Residue replacements in a minibinder against an Ekhidna lipocalin family protein

The target is a lipocalin family protein from Ekhidna sp., possibly a single domain of it.

Target sequence: MKTHKEKMKRMLNAKMLTGVLCLLFLLTSCGDDDSGPSRTDLLVGTWELDEINGSNLQSGFTVEITFERNGDYEEDINANGEVERYTGEWEWNKDEDEITIDYDQNFADWELDVEELTADELELDDGSDTYLLVKK

Starting binder sequence: EEEEEEEERERRAAIMLLRIIRALLKGEVEDEDDVYDIIREFAEEVGGNSIFPFLYNRIARIFEKRRRRR

In silico complex, binder last:
Amino acid sequence: MKTHKEKMKRMLNAKMLTGVLCLLFLLTSCGDDDSGPSRTDLLVGTWELDEINGSNLQSGFTVEITFERNGDYEEDINANGEVERYTGEWEWNKDEDEITIDYDQNFADWELDVEELTADELELDDGSDTYLLVKK
Amino acid sequence: EEEEEEEERERRAAIMLLRIIRALLKGEVEDEDDVYDIIREFAEEVGGNSIFPFLYNRIARIFEKRRRRR
């Protein structure tokens, strides 16, 4: 009769210990010791706009977008020698699947869904258009 | 022949849109409602250049910033 209760108590303790280990595992996986790059590691750098809505840019037009690790944002537009540079700050949402650009210039914030992010490709959707960028 | 002329018109229109963005940001446009009408006319006249959605987005962000009622 005692062994039945003792066996259930041990099984409950083992499941509780397993849950604590899973929680600790999640805590230890919070970024620094991951063997692969974080989403921020993939995003940081300079990207060249390759396609908008599946169409390549006309020759002589480039858009370069830079995300810096400190949160700085830059976009550089060259339209056949006419150049503009806009700056601001970028940040992730909680799930790291959306980016918000807060411009230094008088633009409303640009909110971007991240549809694809690899070492080489970035796909963004702002609700109106889809942008494909390639890592420089 | 006509296709090459249209391509050149699209190129000039893209450059003009960028200059309009620059002028709007610098406050060098006296009647911004007229700029909105000009942009609409460009959208009707110009097609095929894939950079236009990006440039239109920049203009839309300027006007949305000015319409915000925070």
């Amino acid at each position: 009769m005692k062994t039945h209760k003792e066996k259930m108590k041990r099984m409950l303790n083992a499941k509780m210990l397993t849950g604590v280990l899973c929680l600790l595992f999640l805590l230890t996986s919070c970024g620094d010791d991951d063997s692969g790059p974080s989403r921020t590691d993939l995003l940081v750098g300079t990207w060249e706009l390759d396609e908008i809505n599946g169409s390549n840019l006309q020759s002589g037009f480039t858009v370069e977008i830079t995300f810096e690790r400190n949160g700085d944002y830059e976009e550089d537009i060259n339209a056949n020698g006419e150049v503009e540079r806009y700056t601001g700050e970028w940040e992730w949402n909680k799930d790291e699947d959306e980016i918000t650009i807060d411009y230094d210039q008088n633009f409303a914030d640009w909110e971007l869904d991240v549809e694809e992010l690899t070492a080489d490709e970035l796909e963004l959707d702002d609700g109106s258009d889809t942008y494909l960028l390639v890592k420089k | 022949e006509e296709e090459e002329e249209e391509e050149e018109r699209e190129r000039r229109a893209a450059i003009m849109l960028l200059r309009i963005i620059r002028a709007l940001l610098k406050g060098e446009v006296e009647d911004e409602d007229d700029v909105y009408d000009i942009i609409r006319e460009f959208a009707e006249e110009v097609g095929g250049n894939s950079i236009f959605p990006f440039l239109y987005n920049r203009i839309a962000r300027i006007f949305e910033k000015r319409r915000r009622r925070r």

Nothing here is measured at the bench: the structures and the outcomes are all computed predictions.

1. Should the binder carry Glu7→Leu/Arg11→Lys/Arg69→Gln, its predicted affinity for the target rises. On helix 1, Lys11 still lies against target Phe61 and Asn80 but gives up the arginine's hydrogen bond to the Ser59 backbone. Leu7 only grazes target Gln58, as the glutamate does, and Gln69 on helix 3 comes just within reach of target Asn106. Binder Ile15 also loses touch with target Ala79, so the contacts offer no clear reason for the gain. This variant becomes the template, the design on which further replacements are made.

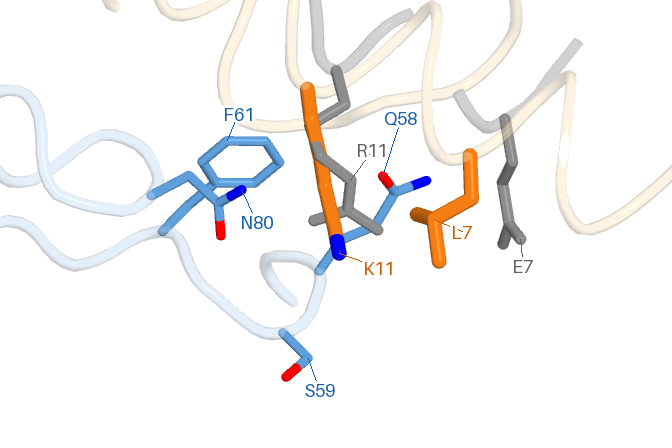
Arg11→Lys and Glu7→Leu, with old side chains in gray, new ones in orange, and target Gln58, Ser59, Phe61 and Asn80 in blue. Dashes in these pictures mark polar contacts in a single prediction; some don't hold up in repeat predictions, and the text doesn't count them.

2. Introducing Asn49→Gly/Ile51→Leu/Arg58→Glu is predicted to lower binding sharply, and the binder can no longer be placed reliably. In the template, loop residue Asn49 hydrogen-bonds to target Gln58 and joins Ile51 against target Phe61. Arg58, on helix 3, forms a salt bridge with target Glu75 amid Tyr86, Tyr103, Phe107 and Trp110. A glutamate there would face a like charge, a plausible cause, although the other two replacements may contribute.

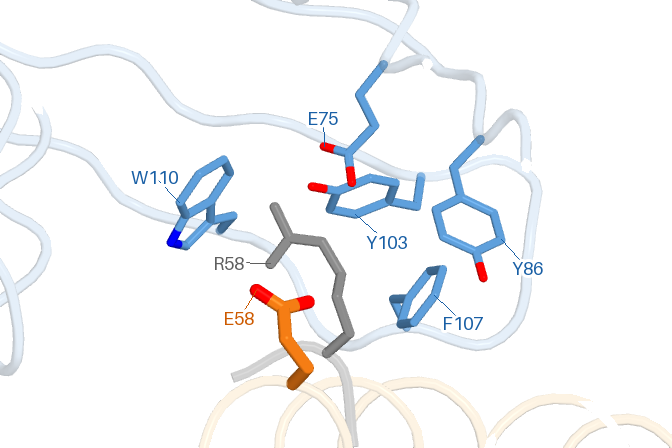
Arg58→Glu laid onto the template's pose, with target Glu75, Tyr86, Tyr103, Phe107 and Trp110.

3. Lys11→Tyr/Asn57→Tyr is evaluated for its effect on binding, and the prediction is unfavorable. Tyr11 keeps target Phe61 and Asn80 and recovers the hydrogen bond to the Ser59 backbone. On helix 3, Tyr57 trades a hydrogen bond to target Asp126 for packing against Trp110, Asp126 and Ser128. Nearby, binder Pro53 leaves target Ile52 and binder Arg58 leaves target Tyr86. The added rings may disturb more of the fit than they supply.

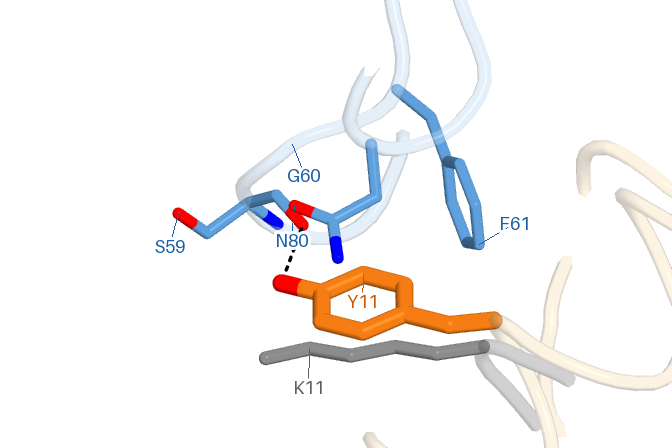
Lys11→Tyr beside target Ser59, Gly60, Phe61 and Asn80.

4. In the modelled complex, the Arg22→Trp/Pro53→Ala variant binds far less favorably than the template. Arg22 on helix 1 pairs with both target Glu82 and Glu84 and hydrogen-bonds to the Val83 backbone, whereas tryptophan merely brushes the two acids. Ala53, early in helix 3, keeps little of the proline's contact with target Ile52. Taking a positive charge away from this acidic strand probably matters, but the two effects cannot be separated.

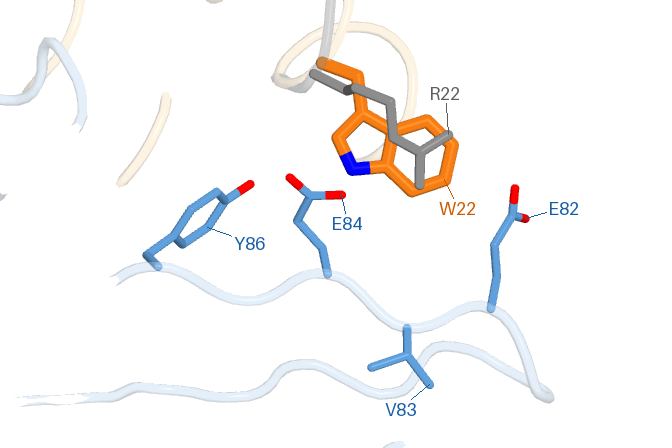
Arg22→Trp beside target Glu82, Val83, Glu84 and Tyr86.

5. For Lys11→Ile/Phe54→Ser/Leu55→Trp, the computed verdict is a large loss, with no dependable bound arrangement. The template's Phe54, on helix 3, rests on target Val63 and Ile77, two hydrophobic strand residues that a small polar serine would cover poorly. Binder Leu55 has no steady target contact, so tryptophan there might instead upset the binder's own packing. The part played by Ile11 is unknown.

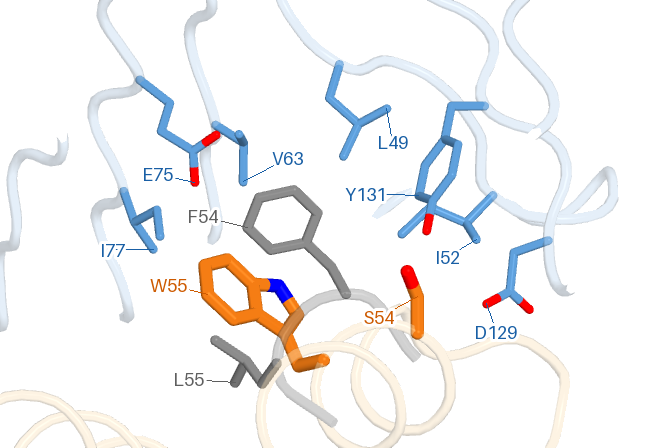
Phe54→Ser and Leu55→Trp laid onto the template's pose, with target Val63, Glu75, Ile77 and Tyr131.

6. Should the binder carry Glu10→Asp/Lys11→Tyr/Ala14→Ile, all on helix 1, its predicted affinity falls. The shorter Asp10 loses a hydrogen bond to target Gln58. Tyr11 holds target Asn80 but not Phe61, while Ile14 meets Phe61 as the alanine does. Further along, binder Arg19 stops packing against target Glu82 and binder Arg22 loses its bond to the target Val83 backbone, suggesting that the extra bulk nudges the helix.

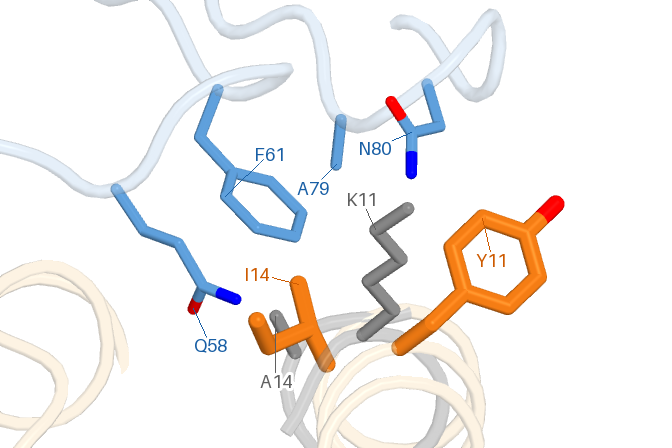
Lys11→Tyr and Ala14→Ile beside target Gln58, Phe61, Ala79 and Asn80.

7. Introducing Ala13→Tyr/Ser50→Ala is predicted to raise binding. In the binder's loop, Ser50 touches target Ser55 and hydrogen-bonds to the backbone of Asn56 and Leu57. Alanine gives up those bonds and nestles against Ser55 and Leu57, so a small nonpolar group may suit this spot. Tyr13 on helix 1 makes no steady target contact, though an indirect contribution cannot be excluded. Both replacements are carried forward in the new template.

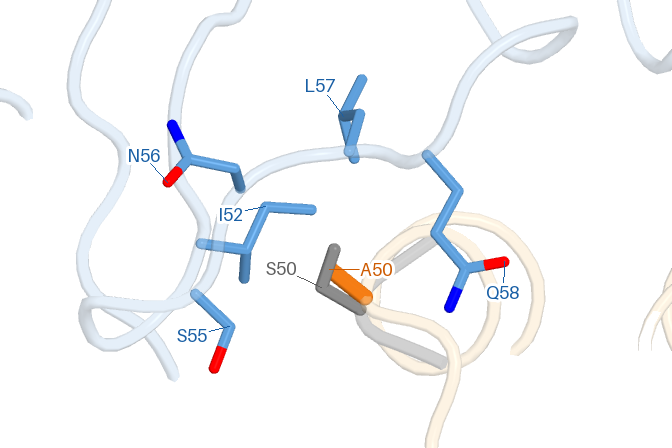
Ser50→Ala beside target Ile52, Ser55, Asn56, Leu57 and Gln58.

8. Ala43→Leu/Phe54→Tyr/Arg58→Leu is assessed for its effect on binding, and the computed call is unfavorable. Position 43, on helix 2, stays off the target. Tyr54 retains target Val63 and Ile77 and adds a hydrogen bond to Glu75. Leu58 lies against target Tyr86 and Phe107 but cannot reproduce the arginine's salt bridge to Glu75 or hydrogen bond to Tyr103. Binder Arg61 takes over the latter, leaving the missing charge pair as the likelier cost.

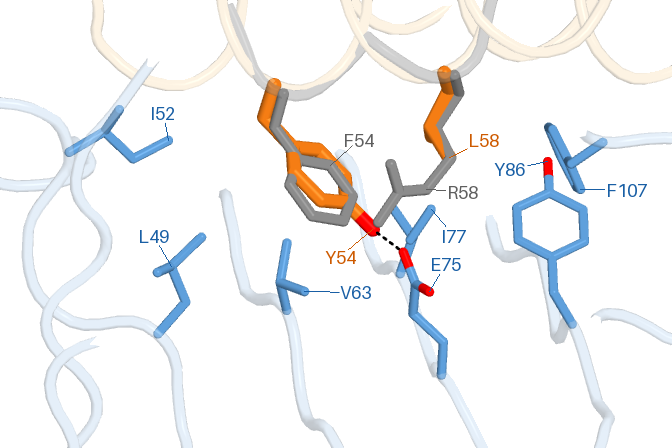
Phe54→Tyr and Arg58→Leu beside target Val63, Glu75, Ile77, Tyr86 and Phe107.

9. In the modelled complex, the Leu7→Tyr/Leu25→Lys/Pro53→Asn variant binds much less favorably than the template. Tyr7 gains hydrogen bonds to target Gln58 and Ser59, and Lys25 on helix 1 gains a salt bridge to target Glu84. However, the lysine brings a charge to where leucine sits against target Tyr86 and Phe107, and Asn53 has no lasting contact. Binder Lys11, Arg19 and Arg22 each lose an interaction, so the new polar bonds may come at the expense of how helix 1 is seated.

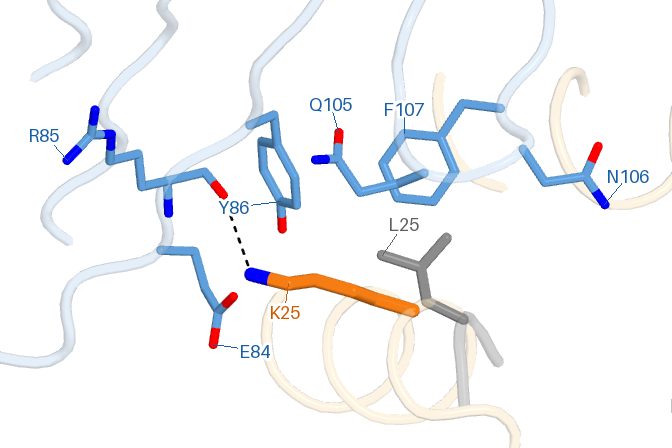
Leu25→Lys beside target Glu84, Arg85, Tyr86, Gln105, Asn106 and Phe107.

10. For Phe54→Asn/Ile62→Met/Lys65→Glu, the predicted verdict is a heavy loss, and the binder's position becomes uncertain. All three sit on helix 3. Asparagine would remove the ring that covers target Val63 and Ile77, much as serine would in round 5. The template's Ile62 and Lys65 both lean on target Phe107, with the lysine also reaching Asn106 and Ala108, so the hold on that loop may suffer too.

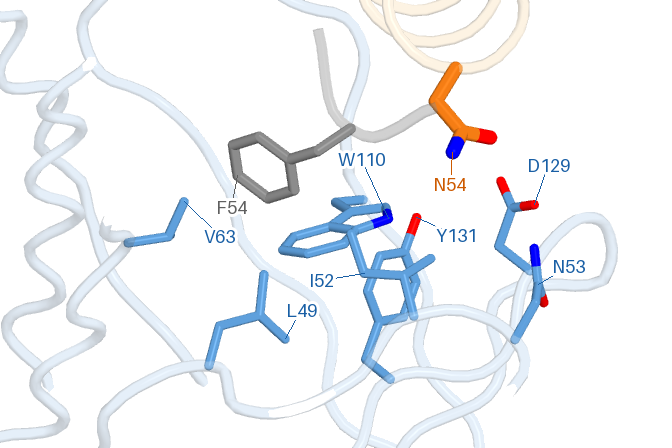
Phe54→Asn laid onto the template's pose, with target Leu49, Ile52, Val63, Trp110 and Tyr131.

11. Should the binder carry Glu6→Trp/Pro53→Thr, its affinity is expected to fall. Neither residue at position 6 of helix 1 engages the target, and Thr53 skims target Ile52 and Asp129 just as proline does. Binder Ala50 and Phe54 gain contact with target Ile52, while binder Asn49 and Ile51 lose target Phe61 and Leu57, respectively. These exchanges explain little; proline may help to shape the start of helix 3.

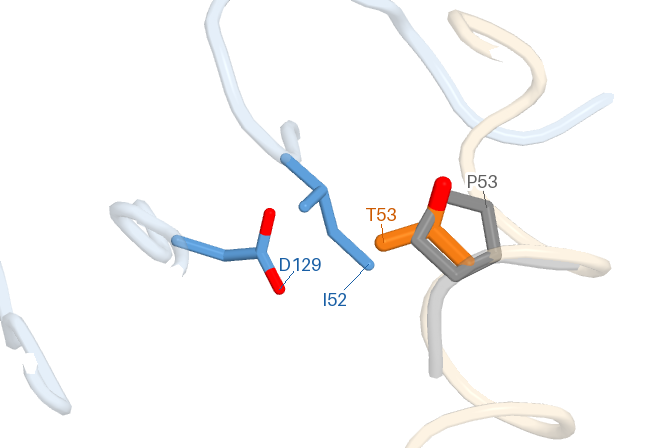
Pro53→Thr beside target Ile52 and Asp129.

12. Introducing Pro53→Lys/Arg58→Phe/Arg61→Phe is predicted to lower binding greatly, leaving no trustworthy model of the complex. In the template, Arg61 on helix 3 lies along target Phe107 and Trp110, hydrogen-bonds to the backbone at Ala108 and Asp109, and pairs with Asp126. Phenylalanines might seem suited to such aromatic surroundings, but they cannot replace the salt bridges to target Glu75 and Asp126. Losing the proline may add to the damage.

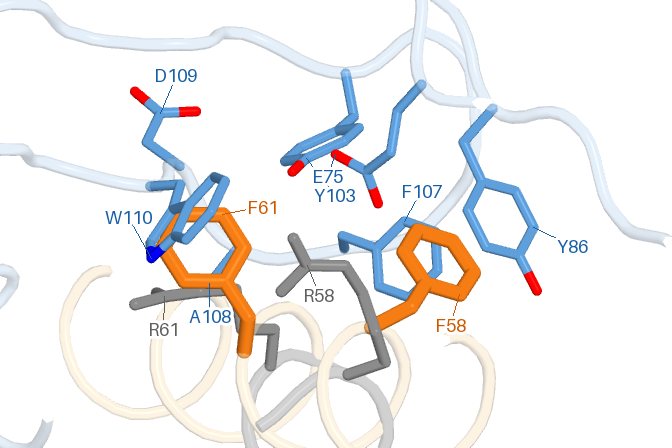
Arg58→Phe and Arg61→Phe laid onto the template's pose, with target Glu75, Tyr103, Phe107 and Trp110.

13. Glu6→Trp/Arg58→Leu is evaluated for its effect on binding, and the prediction is unfavorable. Trp6 again stays clear of the target. Leu58 keeps only target Phe107, giving up Glu75, Tyr103 and Trp110. As in round 8, binder Arg61 swaps its hydrogen bond from the target Asp109 backbone to Tyr103. The repetition points to a need for arginine's charged tip at position 58, although Trp6 is not tested alone.

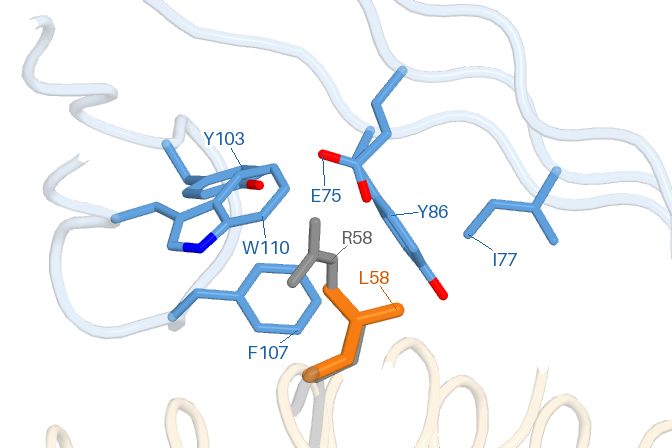
Arg58→Leu beside target Glu75, Ile77, Tyr86, Tyr103, Phe107 and Trp110.

14. In the modelled complex, the Arg22→Leu/Arg61→Lys/Ile62→Thr variant binds far less favorably than the template. Leu22 touches target Glu84 and Tyr86 but forfeits both salt bridges, and binder Leu18 comes away from target Ile77 and Glu82. Lys61 keeps its charge yet scarcely reaches target Ala108 and Asp126, suggesting that arginine's length and flat guanidinium group matter. Thr62 adds a hydrogen bond to the target Ala108 backbone and binder Lys26 pairs with target Glu84, evidently without making up the difference.

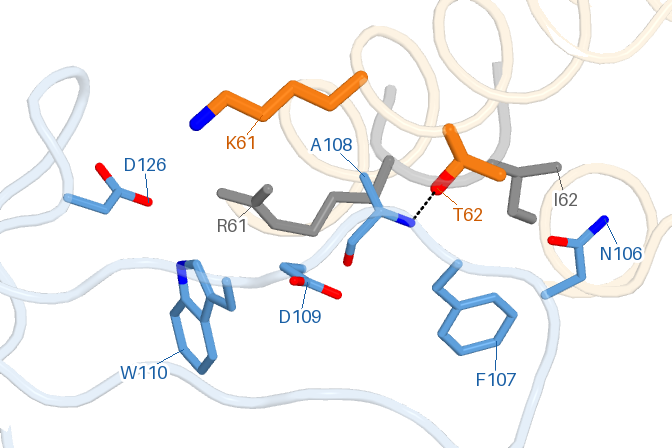
Arg61→Lys and Ile62→Thr beside target Phe107, Ala108, Asp109, Trp110 and Asp126.

15. For Asn49→Leu/Ala50→Leu, the computed verdict is a large loss. Leu49 stays against target Phe61 but lacks the asparagine's hydrogen bond to Gln58. Leu50 keeps target Ser55 and shifts from Leu57 to Gln58. Binder Glu10 and Phe54 actually gain interactions, so the contacts do not account for the size of the drop. Two leucines may simply be a poor fit for the shape of this binder loop.

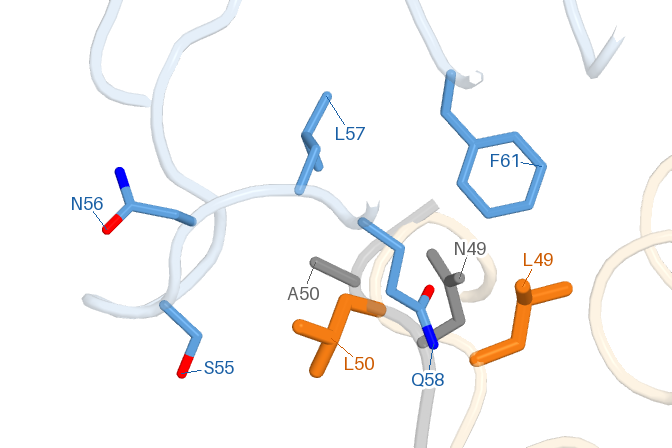
Asn49→Leu and Ala50→Leu beside target Ser55, Asn56, Leu57, Gln58 and Phe61.

16. Should the binder carry Leu18→Arg/Arg58→Lys/Arg61→Ala, its predicted affinity falls steeply, and no convincing placement emerges. The template's Leu18, on helix 1, sits against target Ile77, Glu82 and Glu84. An arginine might find the acids but would also bring charge up to the isoleucine. With both interface arginines of helix 3 replaced at the same time, no single change can be blamed.

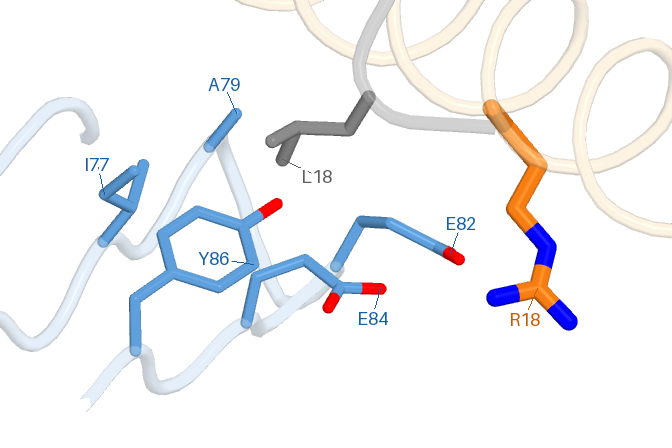
Leu18→Arg laid onto the template's pose, with target Ile77, Ala79, Glu82, Glu84 and Tyr86.

17. Introducing Ala14→Leu/Arg61→Glu/Ile62→Ala is predicted to lower binding severely, again without a reliable complex. Judging from the template, Glu61 would set a negative charge beside target Asp126, and Ala62 would withdraw most of a side chain from target Phe107. Leu14 would add bulk against target Phe61. Any of these could contribute.

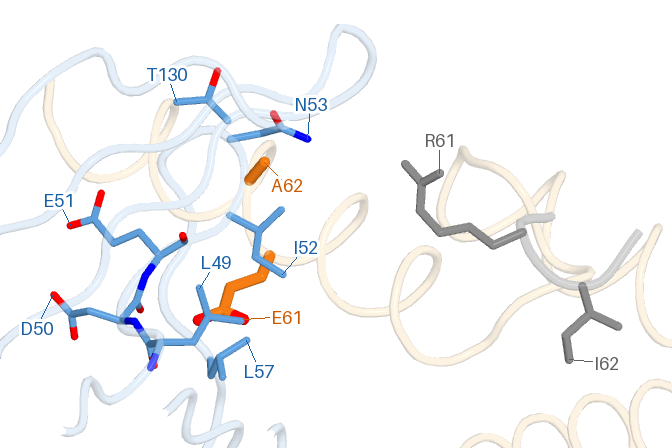
Arg61→Glu and Ile62→Ala laid onto the template's pose, with target Leu49, Asp50, Glu51 and Ile52.

The best design is the template from round 7, which carries Glu7→Leu/Arg11→Lys/Ala13→Tyr/Ser50→Ala/Arg69→Gln. It is predicted to bind far better than the starting binder, and its interface is modelled with confidence.

Final binder sequence: EEEEEELEREKRYAIMLLRIIRALLKGEVEDEDDVYDIIREFAEEVGGNAIFPFLYNRIARIFEKRRRQR

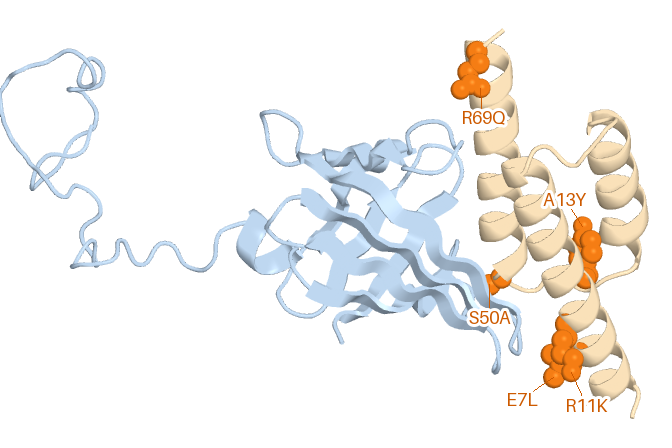
The final complex, with the target in pale blue, the binder in pale orange and the side chains that differ from the start as orange spheres.

The predictions favor a binder that covers this target's hydrophobic residues and meets the neighboring acids with arginines. On helix 3, that means an aromatic Phe54 over target Val63 and Ile77, with Arg58 and Arg61 lying against target Phe107 and Trp110 while reaching Glu75 and Asp126, respectively. On helix 1, it means Arg19 and Arg22 at the target's Glu82 to Glu84 stretch and a nonpolar Leu18 on target Ile77. Binder Ile21, Leu25, Ile62 and Lys65 complete the packing around target Phe107.

Near the target's Ser55 to Phe61 segment, the favored binder has Lys11, small side chains at 14 and 50, a hydrogen-bonding Asn49 and, just beyond, Pro53. The predictions argue against removing or reversing the charges at binder positions 22, 58 and 61, putting polar residues at 18, 25 or 54, and adding bulk at 11, 14, 49 or 50. Since every round combines replacements, these preferences are inferences about individual positions. Extra contacts alone are a poor guide: several variants gain hydrogen bonds and are still predicted to bind less well.